# Nanobody design against a putative pterin-4-alpha-carbinolamine dehydratase

The target was a putative bacterial pterin-4-alpha-carbinolamine dehydratase: MPRLDEQRIAELLAGLEGWQRQGDAIVKEFRCGDFSGSVRFVARVAEVADQLNHHPDVEISWDRVRLSLTTHSQGGLTERDFELARRIDELAAE

Starting nanobody (numbered sequentially, as is the target): EVQLVESGGGLVQAGGSLRLFCAASGFTFRNDFSSWLRQAPGKRREWVALILPDGDTEYADSVKDRFTISRDNAKNTVSLQMNSLKPEDTAIYFCARFALLPRSPIYKVRPYWGQGTQVTVSS

Predicted structure:
């Protein structure tokens, strides 16, 4: 998957809610109620990431999960990052 | 190098039992949560059981009261006791362990995956 140019990144970001560009990544924080909720959410995200063979960087702060998506092998954002973001948003809406 | 190796799979008749083990090497898990997942032929991988850092457990509805996840920190293993097995339990079973790495005030989460072990339940 090739690295996206700035115009394409802007277009794909406009189609998402709550994801913000930070350097070569897109980031979103999710509130999960308590620590147990955070762990369960991460486990579900990991399942989707494995199915797509594309994994986020994950941080837990008590009831909050911060996900950072980038394609490390390309040194930036690719279509795969945005597909993963959409799948994560679907999980969170369930 | 961190490796997770599942074992204990095999062929068993419906109503039987198996115990799966997930042995870790190359890293000692001190603070983690762990899960068993399974993938039946032609289906998506689904979670089966979860054990939290404090020892609390959670199970998919389809296996509740039949399966028990446990963790033995002294042996660096996670196990899944599977009782009252049904043909629909036939799948490759995967172990996942998620290390919680403290970076106060947060934890970074580092996942590790096993290669899977086959469980086949005959009718």

All structures and binding effects here came from computation, so they are plausible estimates rather than measurements.

1. The first mutant combined F33Y, E58Y, P105L and I106R, and it ranked far worse than the starting design. Originally, binder F33 had rested on target V39 and V42, binder E58 had formed a salt bridge with target R40, and binder I106 had lain against target E59 and S61, with P105 just grazing the latter. The mutant could not be placed reliably on the target, and no one mutation could be blamed. The starting design remained the incumbent.

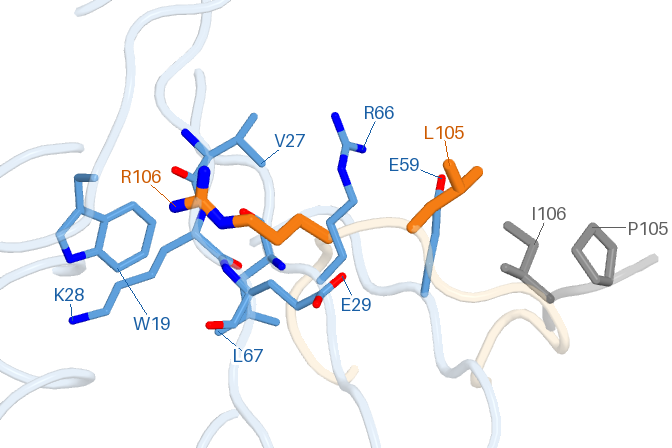
I106R and P105L overlaid on the earlier pose near target E29, E59 and R66, with old side chains in gray, new ones in orange and target residues in blue. Throughout, dashed lines are the polar contacts of just the one model drawn; the description keeps to bonds found in a majority of the models.

2. F98R, in CDR3, ranked better and became the incumbent. The phenylalanine had packed against A46 on the target's helix. Arginine kept that contact and added a salt bridge to target D50, probably because its long stem could cover the alanine while its charged tip reached the acid one turn along. Among other shifts, binder R45 lost its own bridge to D50, and binder D56 gained one to target R40.

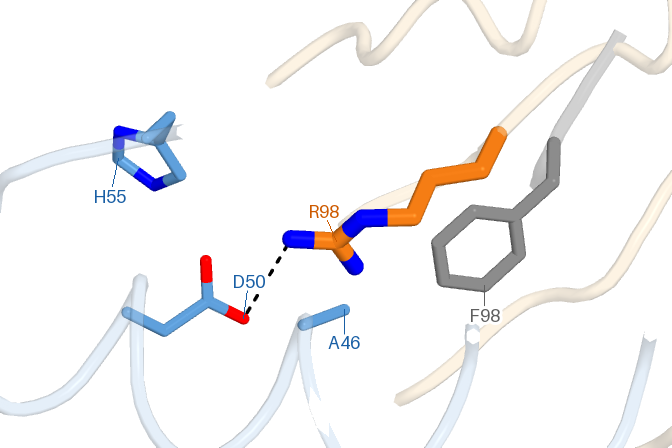
F98R with target A46, D50 and H55.

3. With D54N, R98E, I106L and Y107A together, predicted binding was far weaker. The mutations removed the charges that had paired binder D54 with target R40 and binder R98 with target D50. They also reshaped a side chain lying along target E59, I60 and S61, and took away the ring touching target F35. No dependable binding mode emerged. Glutamate beside D50 was plausibly repulsive, but its effect was not isolated.

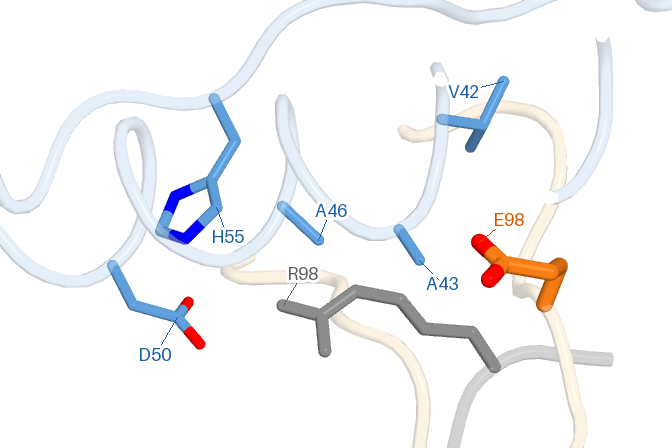
R98E near target A43, A46, D50 and H55.

4. The CDR1 mutation F29L ranked far worse than the incumbent. Neither side chain made lasting contact with the target. Elsewhere, binder F33 and L52 picked up packing against target V39, while binder I106 lost touch with target S61. These shifts did not explain so large a drop. The phenylalanine may have supported the loop from within the nanobody.

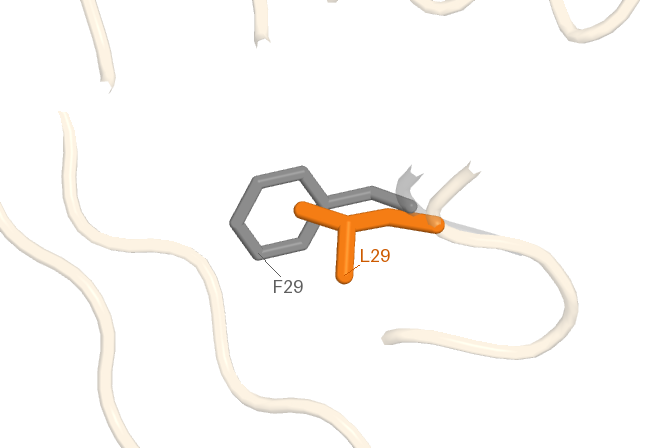
F29L, with no target residue close enough to be drawn.

5. Y107N, in CDR3, gave a much lower predicted affinity. The tyrosine had packed against target F35 while its backbone hydrogen-bonded to the backbone of I60, on a target strand. Asparagine could in principle make the same backbone bond, yet the mutant's placement was uncertain. This suggested that a small polar side chain was a poor substitute for a ring beside F35.

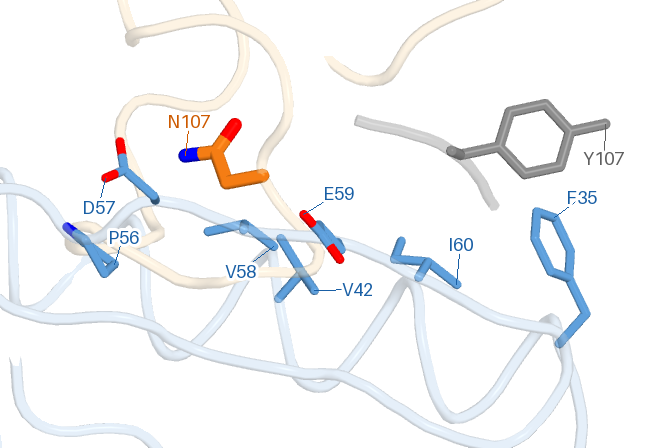
Y107N overlaid on the earlier pose, with target F35, V58, E59 and I60.

6. The CDR1 mutation F33S was predicted to destabilize the complex greatly. In the incumbent, the phenylalanine covered V42 and A43 on the target's helix, whereas the serine mutant had no well-defined position on the target. Serine was probably too short and too polar to cover this hydrophobic patch.

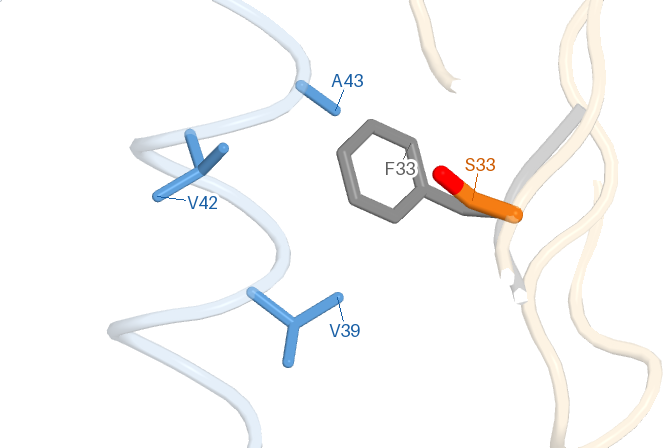
F33S overlaid on the earlier pose, beside target V39, V42 and A43.

7. Predicted binding was far weaker for Y107P, and no trustworthy arrangement of the complex was found. Proline lacks both the aromatic ring that had met target F35 and the amide hydrogen used in backbone pairing. It also restricts the chain's shape, so it may have disrupted the hydrogen bond to target I60 along with the packing.

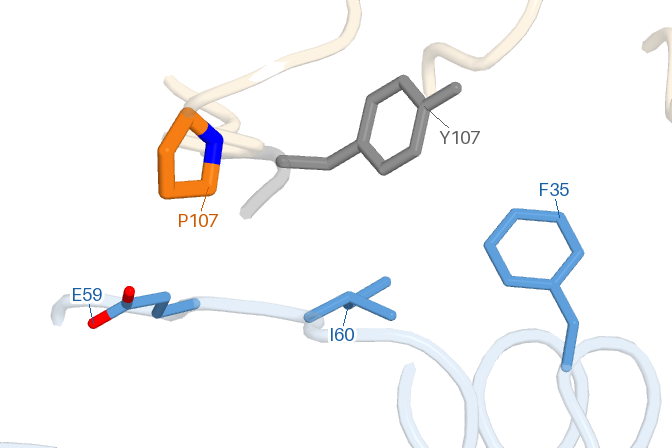
Y107P with target F35, E59 and I60.

8. D54S, in CDR2, ranked far worse. The aspartate had formed a salt bridge with target R40, which neutral serine could not reproduce, and the mutant did not dock convincingly. The lost charge was one possible cause. Another was loop shape, since an aspartate flanked by proline and glycine, as this one was, often helps to hold a tight turn.

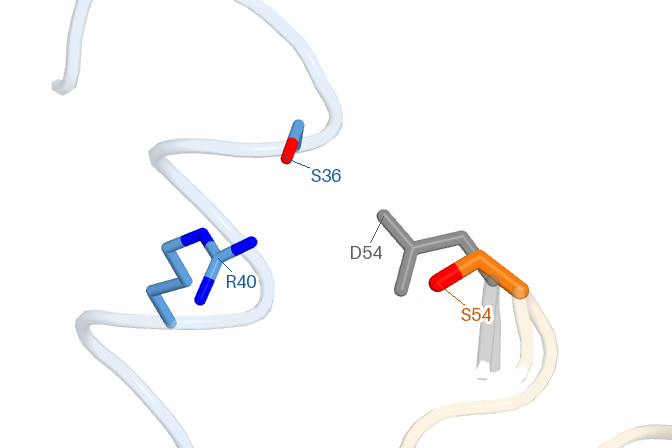
D54S overlaid on the earlier pose, near target S36 and R40.

9. L50W, in CDR2, raised the predicted affinity and joined F98R in the new incumbent. Like the leucine, tryptophan sat against target A43, and binder F33 now also reached target A46. Alanine's small side chain leaves room on a helix surface, and the broad indole ring probably filled that room more completely than leucine had.

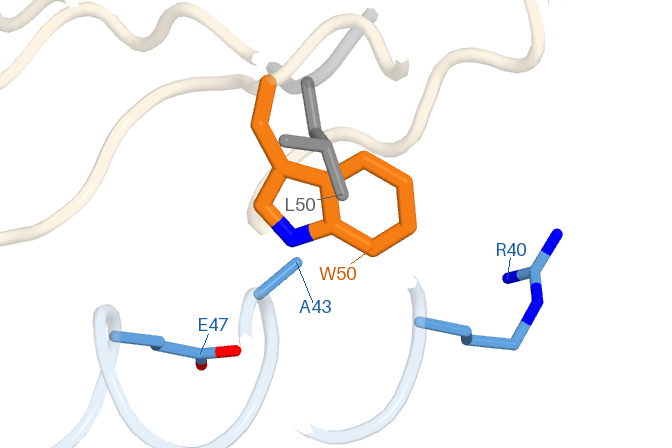
L50W with target R40, A43 and E47.

10. Y107F left predicted binding about the same, and the incumbent was retained. Phenylalanine preserved both the packing against target F35 and the backbone hydrogen bond with target I60. Set beside the asparagine and proline mutants, this suggested that the aromatic ring mattered and the tyrosine hydroxyl was dispensable.

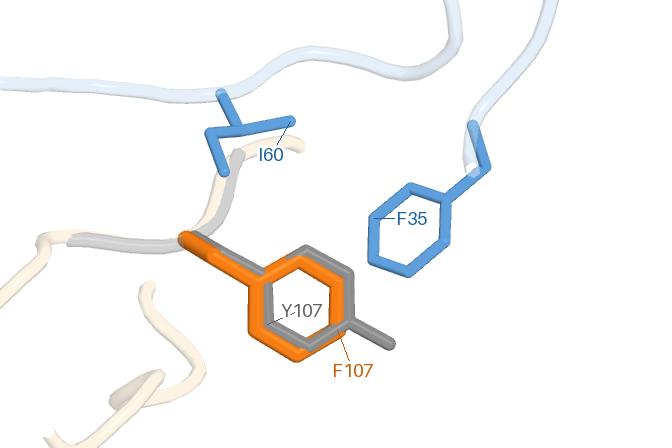
Y107F beside target F35 and I60.

11. For D54W, predicted affinity was much lower, and the nanobody's position became uncertain. In this incumbent the aspartate only brushed target S36 and no longer bridged to target R40, so a lost salt bridge could not account for the result. Tryptophan may have been too bulky, but a role for aspartate in shaping CDR2 would fit both this mutant and D54S.

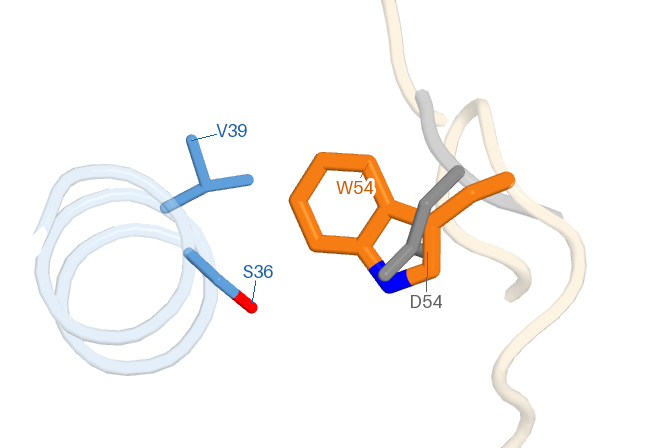
D54W near target S36 and V39.

12. The CDR2 mutation E58Q ranked about level with the incumbent and was not carried forward. Binder E58 had bridged to target R40 in the starting design, but by now it scarcely reached that residue, and glutamine made no consistent contact. The negative charge here apparently contributed little at this stage.

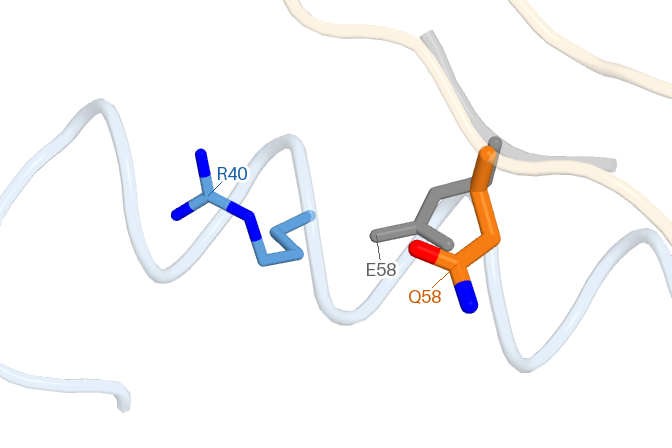
E58Q with target R40.

13. V109S, in CDR3, was predicted to destabilize the complex severely. The valine had nestled among target V42, V58 and I60, where helix meets strand, and its backbone had hydrogen-bonded to that of V58. The serine mutant yielded no reliable model of the complex. A small hydroxyl-bearing side chain probably suited this nonpolar site poorly, and losing the packing may also have loosened the backbone pairing.

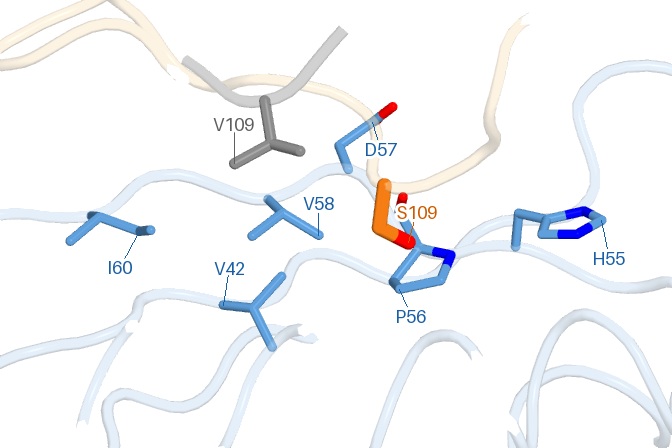
V109S overlaid on the earlier pose, among target V42, H55, V58 and I60.

14. A mutant carrying F33A, W50I, R98H and P105S ranked far worse and could not be positioned with any certainty. Binder F33 had covered target V42, A43 and A46, and binder W50 had also met A43, so smaller side chains probably left the helix poorly covered. Histidine, shorter than arginine and mostly neutral, was unlikely to keep the bridge to target D50. Binder P105 had only skimmed target S61. The individual effects could not be separated.

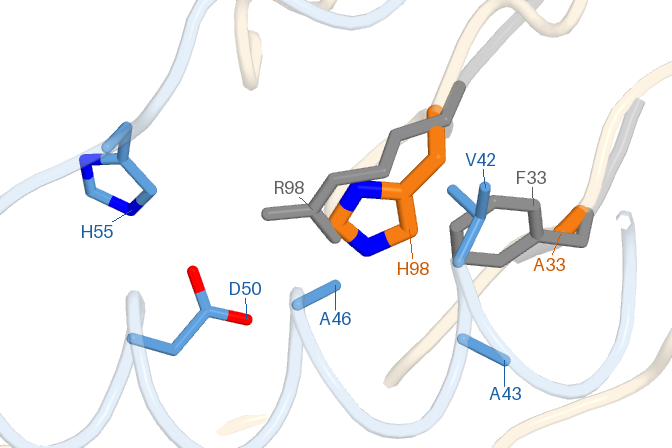
R98H and F33A overlaid on the earlier pose, with target V42, A43, A46 and D50.

15. L52W, in CDR2, made predicted binding much weaker. The leucine had leaned against target R40, and with tryptophan no clear binding mode was found. The same exchange had helped at binder position 50, opposite an alanine. Here, against a long arginine, there may have been too little room for the ring.

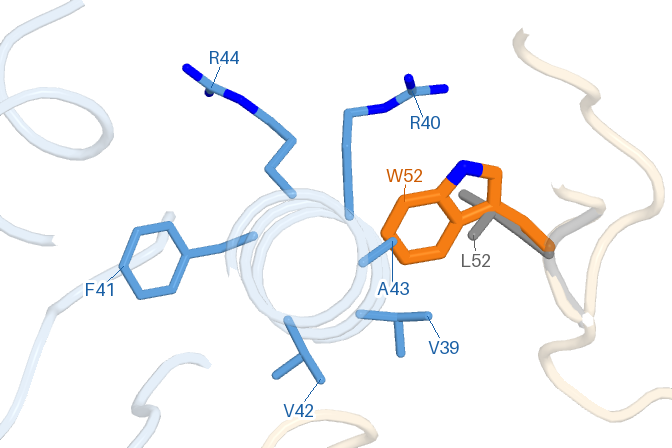
L52W overlaid on the earlier pose, near target V39, R40, A43 and R44.

16. Together, R30D, N31I, P105G and Y107F ranked better, and this mutant became the incumbent. Binder positions 30 and 31 had no persistent target contact before or after. Glycine at 105 grazed target S61 as proline had, and F107 kept the tyrosine's contacts with target F35 and I60. The gains lay elsewhere: binder W50 now packed against target E47, and binder L100 against target F35 and I60. Glycine's flexibility may have let CDR3 settle closer, but only Y107F had been tried alone, with little effect, so no single mutation could be credited.

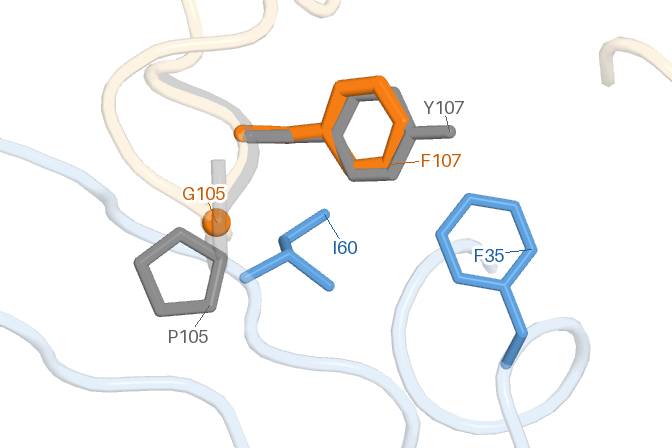
Y107F and P105G with target F35 and I60.

The best design overall was mutant 16, which carried R30D, N31I, L50W, F98R, P105G and Y107F. It ranked far better than the starting design, and its interface was predicted with confidence.

Final sequence: EVQLVESGGGLVQAGGSLRLFCAASGFTFDIDFSSWLRQAPGKRREWVAWILPDGDTEYADSVKDRFTISRDNAKNTVSLQMNSLKPEDTAIYFCARRALLPRSGIFKVRPYWGQGTQVTVSS

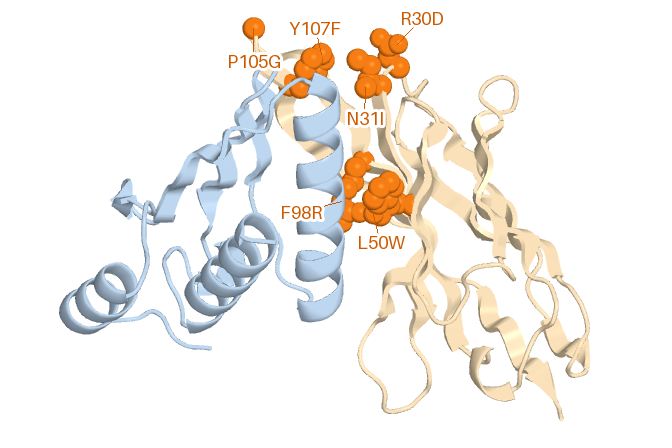
The whole final complex, with the target in pale blue, the binder in pale orange and side chains that differ from the start as orange spheres.

The predictions favored a binder that covered the nonpolar face of the target's helix and matched the charges flanking it. Large aromatics suited binder positions 33 and 50, with phenylalanine over target V42, A43 and A46, and tryptophan against target A43 and hydrogen-bonded to target E47. Arginine at binder position 98 paired with target D50, while binder L52 and D56 met target R40 through packing and a salt bridge, respectively.

Along the target's strand, the predictions favored backbone pairing supported by hydrophobic side chains. Binder position 107 called for tyrosine or phenylalanine beside target F35, and valine at 109 fitted among target V42, V58 and I60. Binder L100 added packing nearby, though it was never mutated.

The changes to avoid, by these predictions, were small polar residues at binder positions 33, 107 and 109, proline at 107, and tryptophan at 52. Replacing R98 also looked unwise, although that was tried only alongside other mutations. Binder F29 and D54 were best left in place despite their limited contact with the target, possibly because they shaped the loops that carried the interface.